# Substitutions in a minibinder against an aconitase X swivel domain

The target is an aconitase X swivel domain-containing protein from Actinomycetes.

Target sequence: MLVGGTAAAEVRATSEMLSLWGGVDPATGTVIDHRHPLCGQSITGTILVLPKGKGSSTGSYVLLDALVAGTAPAGIILREVDEIISLGAVVHEEFHGATIPVVVLDDEWFQMALTARRAEVRRDGTVVLHA

Starting binder sequence: PSYEDFLRNPKARRALRQLKRIMRENADAYASPEDLERQIAQIKLDLFHLYVKFMRKYPGLLR

Predicted complex (target, then binder):
Amino acid sequence: MLVGGTAAAEVRATSEMLSLWGGVDPATGTVIDHRHPLCGQSITGTILVLPKGKGSSTGSYVLLDALVAGTAPAGIILREVDEIISLGAVVHEEFHGATIPVVVLDDEWFQMALTARRAEVRRDGTVVLHA
Amino acid sequence: PSYEDFLRNPKARRALRQLKRIMRENADAYASPEDLERQIAQIKLDLFHLYVKFMRKYPGLLR
């Protein structure tokens, strides 16, 4: 588990990397990158499943803005360690007292997460997937 | 907000400690120990820049 927390929500999944900077509107929680498979869909309040974020360190601003605005995912499931996503979540916890869980799954479990309909992330890092 | 103010801020210090722990606990995600330390140095700068932007946008949350 990269960032501790709990969440249970519907899954929003993609096998494509998502650029937080320019690819997500933090005011609405909507994917706005026209080339991304999730374009036009909301990530707000979902368990967002993606392999890794894409782009520069400024993506942490976007995640932090979304967390403050209440438009962020309820939790994030990754295939690879992502310091930029972790940075945004950690800063929100330290300054606002709460954050969202960020976890990394190995390939087998990540592939199962991509097709789940709902997921739960528990404080100990356990991920429960529901079809 | 100055770099010295950032280094003294208890919340910024805790955030940096947590990020260093996350990165070091996942050292195998980095190409080498030298790469890990380089990325830790970079995340410290990224945290400072986020701290500055956060201070400007949400000034009531600095405590």
């Amino acid at each position: 588990m990269l960032v501790g927390g709990t969440a249970a929500a519907e899954v929003r999944a993609t096998s494509e990397m998502l650029s937080l900077w320019g690819g997500v509107d933090p005011a609405t929680g909507t994917v706005i990158d026209h080339r991304h498979p999730l374009c036009g869909q909301s990530i707000t309040g979902t368990i967002l499943v993606l392999p890794k974020g894409k782009g520069s360190s400024t993506g942490s601003y976007v995640l932090l803005d979304a967390l403050v605005a209440g438009t962020a995912p309820a939790g994030i499931i990754l295939r690879e360690v992502d310091e930029i996503i972790s940075l945004g979540a950690v800063v929100h916890e330290e300054f606002h007292g709460a954050t969202i869980p960020v976890v990394v799954l190995d390939d087998e479990w990540f592939q199962m997460a991509l097709t789940a309909r709902r997921a739960e992330v528990r404080r100990d890092g356990t991920v429960v997937l529901h079809a | 907000p100055s770099y010295e103010d950032f280094l003294r801020n208890p919340k910024a210090r805790r955030a940096l400690r947590q990020l260093k722990r996350i990165m070091r606990e996942n050292a195998d995600a980095y190409a080498s120990p030298e790469d890990l330390e380089r990325q830790i140095a970079q995340i410290k700068l990224d945290l400072f820049h986020l701290y500055v932007k956060f201070m400007r946008k949400y000034p009531g949350l600095l405590r």

Every structure and binding effect described here is predicted by computation, not measured.

## 1. Position 14

The first candidate changes arginine 14 to histidine in the binder's second helix, and is predicted to be neutral. Arg14 packs against the target's Glu94 and forms a salt bridge with it. Histidine keeps the packing and offers a hydrogen bond instead, which appears to serve about as well. The starting design remains the parent sequence.

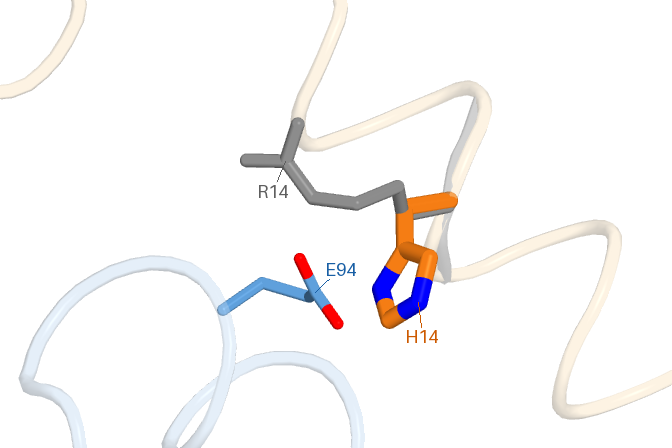
Arginine 14 to histidine beside the target's Glu94, with the old side chain gray, the new one orange and the target blue. The close-ups each come from a single predicted structure, whose polar contacts are dashed; the discussion ignores those that don't recur across predictions.

## 2. Positions 15 and 39

With alanine 15 to glycine in the second helix and glutamine 39 to glutamate in the third, the modelled interface deteriorates. Ala15 rests on the target's Glu94, which glycine hardly reaches, and glycine also tends to destabilize helices. Glu39 brings a negative charge near the target's Glu83, inviting repulsion. Either substitution could be responsible, and neither is kept.

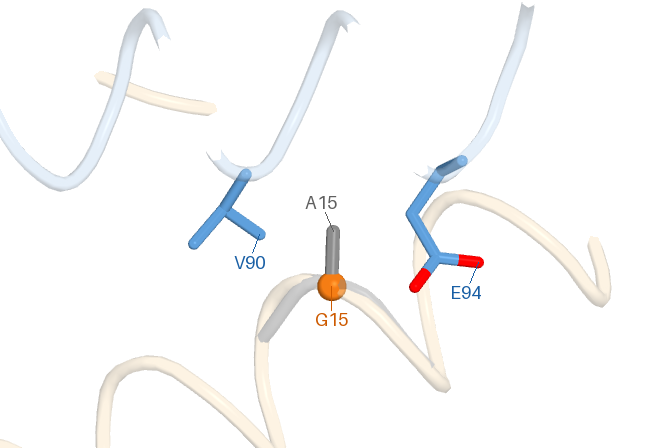
Alanine 15 to glycine, with the target's Val90 and Glu94.

## 3. Positions 19 and 58

Leucine 19 to phenylalanine, in the second helix, is paired with tyrosine 58 to phenylalanine, in the loop after the third. The pair is predicted to be strongly deleterious, and the binder cannot be placed reliably. In the parent sequence, Leu19 lies against the target's Ser86, Leu87 and Val90, while Tyr58 hydrogen-bonds to its Asp65 and leans on its Val68. A ring at 19 may be too bulky, and Phe58 lacks the hydrogen-bonding hydroxyl, but both explanations are conjecture. The pair is dropped.

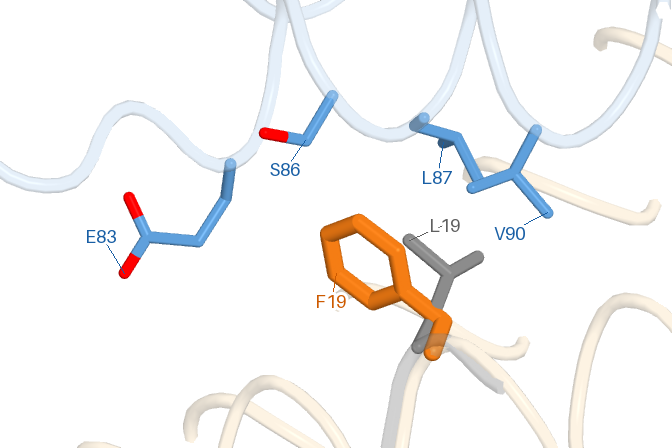
Leucine 19 to phenylalanine, with the target's Glu83, Ser86, Leu87 and Val90.

## 4. Positions 23 and 50

Changing methionine 23 to asparagine and leucine 50 to methionine, in the second and third helices respectively, is predicted to be deleterious. The shorter Asn23 nearly loses the contact Met23 makes with the target's Glu83. Met50 touches the same target residues as leucine: Ser60, Tyr61, Leu64, Leu87 and Val91. The cost could lie in the lost packing at 23 or in a more flexible side chain at 50. The parent sequence stands.

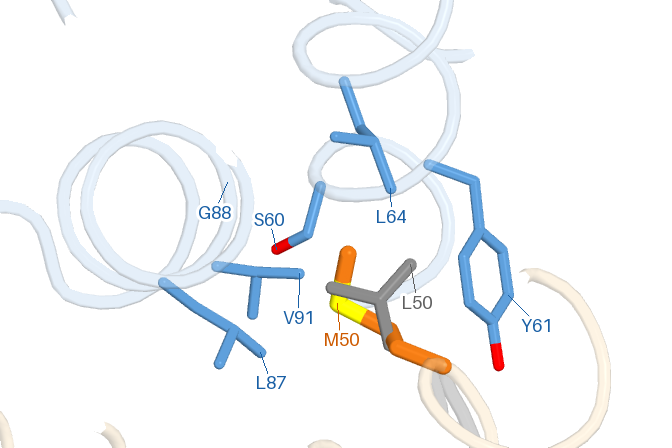
Leucine 50 to methionine among the target's Ser60, Tyr61, Leu64, Leu87 and Val91.

## 5. Position 61

Leucine 61 to isoleucine, in the binder's C-terminal loop, leaves the modelled interface essentially unchanged. Both isomers pack on the target's His96, suggesting that this contact is insensitive to where the side chain branches. Leucine stays.

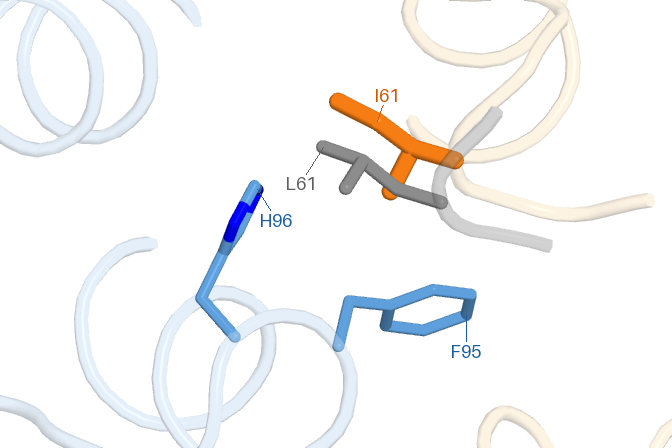
Leucine 61 to isoleucine near the target's Phe95 and His96.

## 6. Positions 11 and 57

This candidate combines lysine 11 to valine in the second helix with lysine 57 to histidine at the end of the third, and the modelled interface improves. Val11 packs on the target's Glu94 and Phe95, as lysine did. His57 gives up a salt bridge with the target's Asp65 and settles against the target's Tyr61, where ring-to-ring contact may be worth more. The binder's Arg14 also gains a hydrogen bond to the backbone of Glu94. This comparison cannot divide the credit, and both substitutions enter the parent sequence.

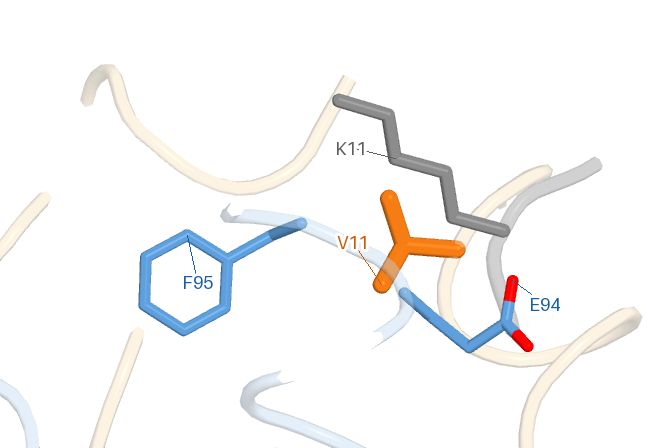
Lysine 11 to valine beside the target's Glu94 and Phe95.

## 7. Positions 43 and 62

Isoleucine 43 to leucine in the third helix, together with leucine 62 to isoleucine in the C-terminal loop, makes the modelled interface deteriorate. Residue 43 still meets the target's Glu83 and Leu87, and residue 62 its Phe95, so the local contacts do not explain the result. Elsewhere some contacts form, while the binder's Arg14 loses its packing and backbone hydrogen bond with the target's Glu94, perhaps through a small shift in position. Neither substitution is retained.

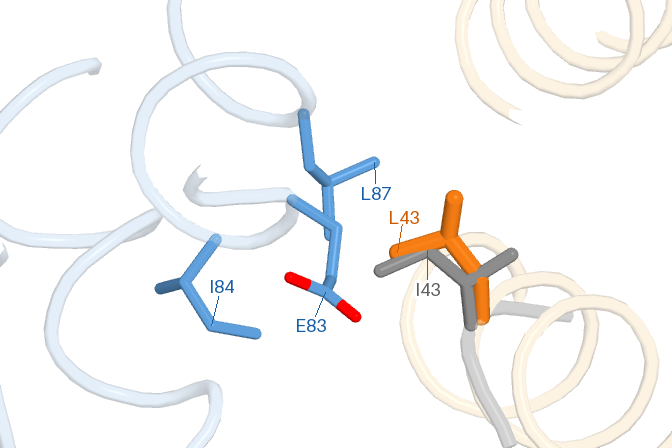
Isoleucine 43 to leucine, with the target's Glu83, Ile84 and Leu87.

## 8. Position 50

On its own, leucine 50 to alanine in the third helix is predicted to be strongly deleterious. Leucine spans the target's Tyr61, Leu64, Leu87 and Val91, whereas alanine reaches only Tyr61. A methyl group probably leaves this hydrophobic pocket largely empty, which marks Leu50 as an anchor. The parent sequence keeps it.

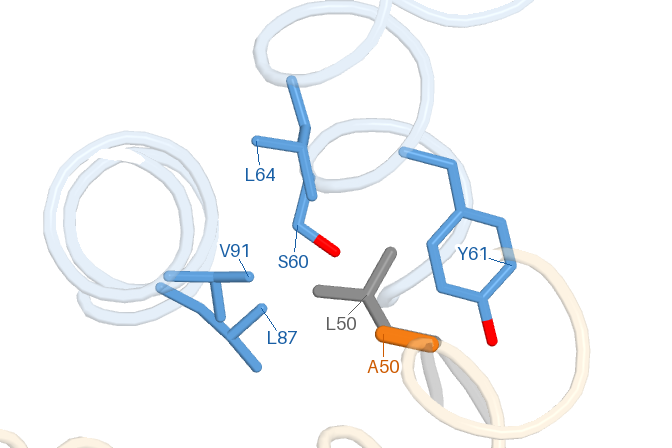
Leucine 50 to alanine amid the target's Ser60, Tyr61, Leu64, Leu87 and Val91.

## 9. Positions 18 and 53

Glutamine 18 to arginine in the second helix and lysine 53 to phenylalanine in the third are together predicted to be beneficial. Gln18 only grazes the target's Val90 and Glu94. The longer, positively charged arginine packs on both and forms salt bridges with the target's Glu93 and Glu94. Lys53 touches only the target's Tyr61, while phenylalanine's broad ring also covers its Leu64 and Asp65. Charge pairing and added packing may both contribute, and the candidate becomes the parent sequence.

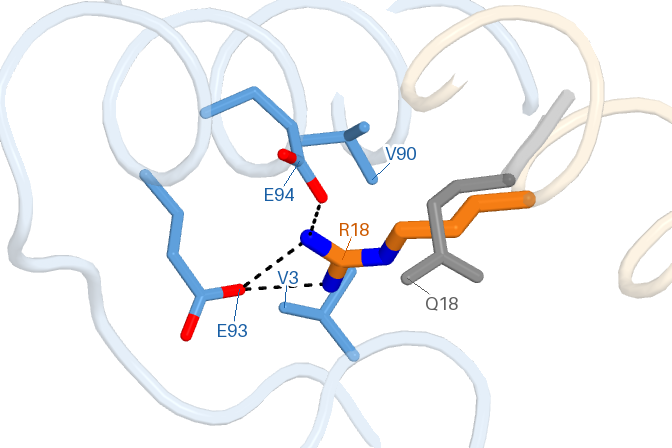
Glutamine 18 to arginine, with the target's Val3, Val90, Glu93 and Glu94.

## 10. Position 19

The modelled interface deteriorates sharply with leucine 19 to valine in the second helix. Valine still touches the target's Leu87 and Val90 but falls short of its Ser86. Farther away, the binder's Leu61 and Arg63 lose backbone hydrogen bonds to the target's His96 and Phe95. Leucine's reach may help seat the whole binder, and valine is also less suited to a helix. Leu19 stays.

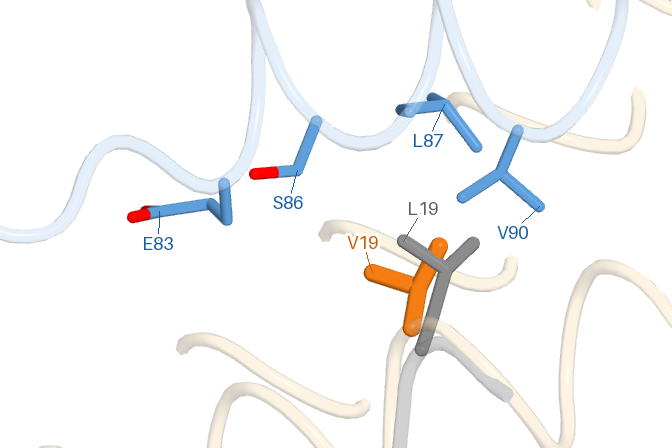
Leucine 19 to valine, with the target's Glu83, Ser86, Leu87 and Val90.

## 11. Positions 50 and 54

Substitutions in the third helix, leucine 50 to valine and phenylalanine 54 to tyrosine, are jointly predicted to be deleterious. Val50 no longer reaches the target's Ser60 or Leu64. Tyr54 preserves packing on the target's Leu64 and Phe95, and adds packing and a hydrogen bond with its His96. Given the alanine result, an underfilled pocket at 50 is a plausible cause, though tyrosine's own effect is unknown. Both are set aside.

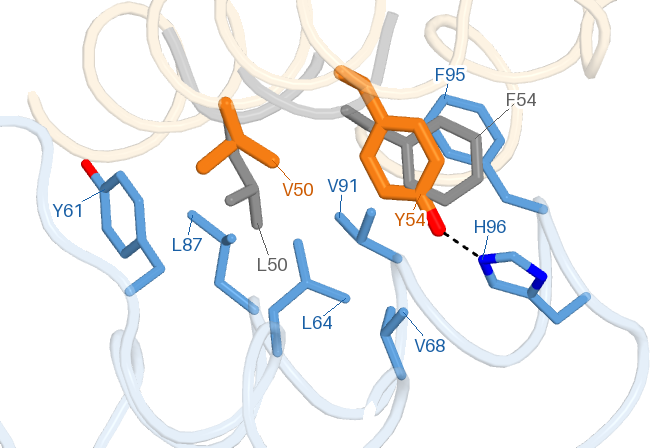
Leucine 50 to valine and phenylalanine 54 to tyrosine, with target residues including Leu64, Leu87, Phe95 and His96.

## 12. Positions 18 and 58

Arginine 18 to isoleucine in the second helix, combined with tyrosine 58 to leucine in the C-terminal loop, is predicted to be highly deleterious, and no trustworthy arrangement of the complex emerges. Isoleucine cannot form arginine's salt bridges with the target's Glu93 and Glu94, nor can leucine supply tyrosine's hydrogen bond to its Asp65. Losing polar contacts on both sides of the site may be the cause, but the uncertain structure cannot confirm this. The parent sequence is unchanged.

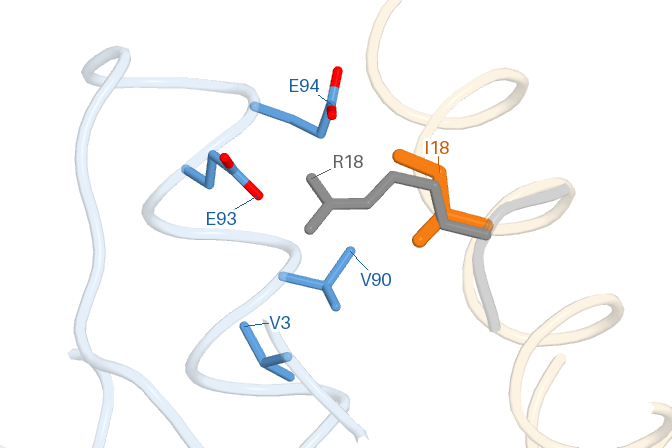
Arginine 18 to isoleucine, with the target's Val3, Val90, Glu93 and Glu94.

## 13. Positions 58 and 62

When the C-terminal loop takes tyrosine 58 to arginine and leucine 62 to methionine, the modelled interface deteriorates markedly. The local contacts give little reason for it: Arg58 trades the hydrogen bond with the target's Asp65 for a salt bridge and still packs on its Val68, and Met62 stays on its Phe95. However, the binder's Leu50 loses touch with the target's Ser60 and Leu87, so the more flexible side chains may alter how the anchor sits. The candidate is discarded.

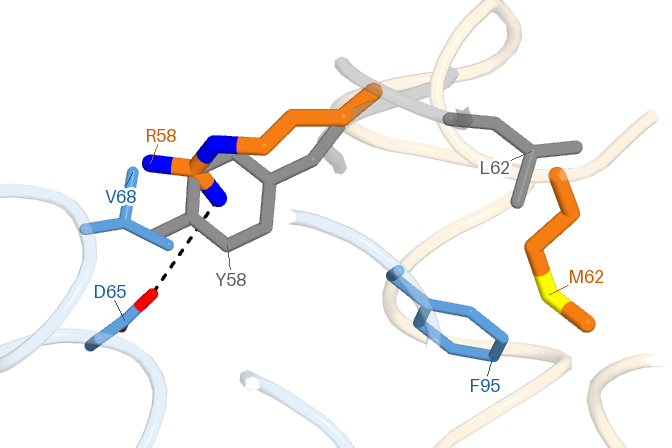
Tyrosine 58 to arginine and leucine 62 to methionine, with the target's Asp65, Val68 and Phe95.

## 14. Position 11

Valine 11 to lysine restores the starting residue in the second helix and is predicted to be beneficial. Lysine keeps the packing on the target's Glu94 and Phe95 and adds a hydrogen bond to the backbone of Glu94, which valine's side chain cannot make. This suggests that His57 drove the gain in candidate 6, although the binder has changed since then. Lys11 joins the parent sequence.

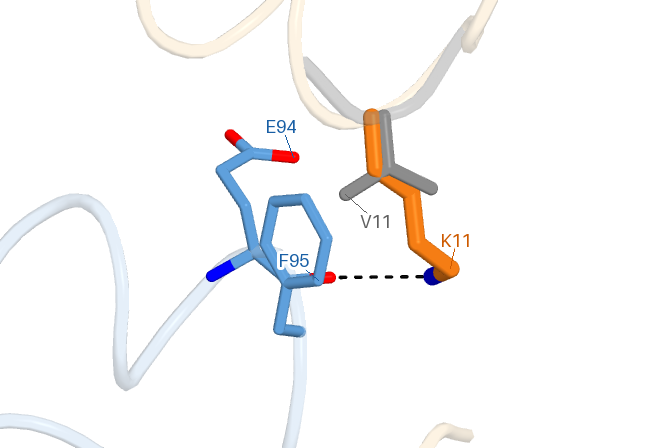
Valine 11 to lysine beside the target's Glu94 and Phe95.

## 15. Position 22

Isoleucine 22 to valine, in the second helix, is predicted to be neutral. The smaller side chain still packs on the target's Leu2, so isoleucine's extra carbon seems to add little. Ile22 remains.

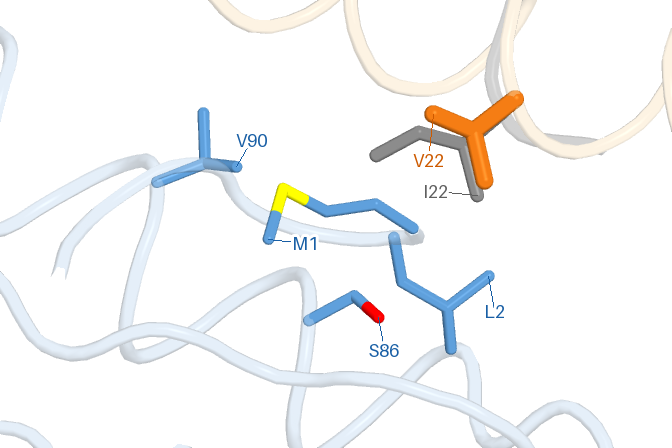
Isoleucine 22 to valine, with the target's Met1, Leu2, Ser86 and Val90.

## 16. Position 63

At the binder's C-terminus, arginine 63 to asparagine makes no appreciable difference to the modelled interface. Either residue packs on the target's His96 and hydrogen-bonds to the backbone of its Phe95 and His96. The bond to Phe95 uses the binder's own backbone, which may help explain the tolerance. The parent sequence keeps arginine.

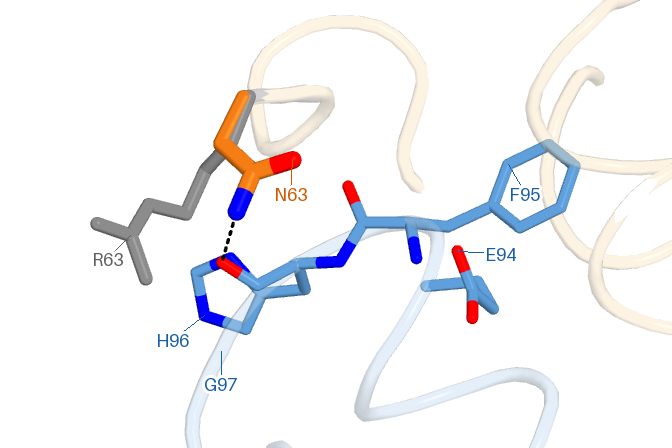
Arginine 63 to asparagine, with the target's Glu94, Phe95, His96 and Gly97.

## 17. Positions 18 and 47

Arginine 18 to leucine in the second helix, with leucine 47 to methionine in the third, is predicted to be strongly deleterious. Leu18 still packs on the target's Val90 but forfeits the salt bridges with its Glu93 and Glu94. Met47 keeps contact with the target's Leu87 and extends to its Val91. The lost charge pairing is a likely cause, in line with candidate 12, though methionine may share the blame. Neither is carried forward.

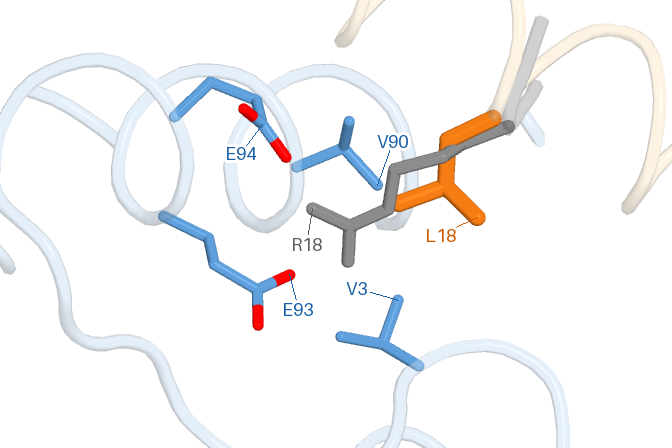
Arginine 18 to leucine, with the target's Val3, Val90, Glu93 and Glu94.

## 18. Positions 43 and 47

With isoleucine 43 to tyrosine and leucine 47 to phenylalanine, both in the third helix, the modelled interface deteriorates severely. Both rings add contacts: Tyr43 hydrogen-bonds to the target's Ser60 and reaches its Ile84, and Phe47 reaches its Val91. Yet the binder's Leu19 loses the target's Ser86, and Leu50 loses the target's Leu87. The added bulk may push these important leucines out of place. The parent sequence is retained.

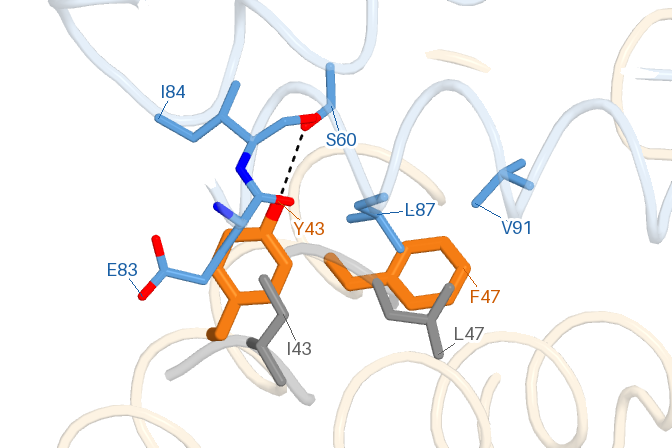
Isoleucine 43 to tyrosine and leucine 47 to phenylalanine, with the target's Ser60, Glu83, Ile84, Leu87 and Val91.

## The resulting design

Candidate 14 is the best overall, with a confidently modelled interface that is much improved over the start. It carries glutamine 18 to arginine, lysine 53 to phenylalanine and lysine 57 to histidine.

Final binder sequence: PSYEDFLRNPKARRALRRLKRIMRENADAYASPEDLERQIAQIKLDLFHLYVFFMRHYPGLLR

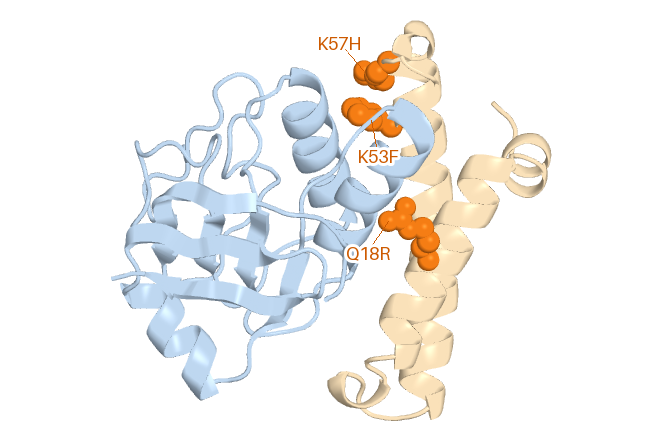
The final complex, with the target pale blue, the binder pale orange and the side chains that differ from the start as orange spheres.

## What this target wants from a binder

The predictions favor a closely fitted hydrophobic core. The clearest requirements are leucine at binder position 50, among the target's Tyr61, Leu64, Leu87 and Val91, and leucine at 19, against its Ser86 and Leu87. Shortening either is costly even without another substitution.

Around that core, they favor long, positively charged residues facing the target's Glu93 and Glu94, namely Lys11 and Arg18. They also favor rings along the target helix bearing Tyr61 and Asp65: the binder's Phe53, Phe54 and Tyr58. His57 is favored too, though it has no clear contact in the final model. Every candidate lacking Arg18 after its introduction, or lacking Tyr58, fares much worse, but always alongside a second substitution. Binder positions 14, 22, 61 and 63 tolerate the alternatives tried.

The paired substitutions caution against aromatic bulk at 43 and 47 together and, more tentatively, against a negative charge near the target's Glu83. New contacts are not predicted to help when they come at the expense of the core's fit.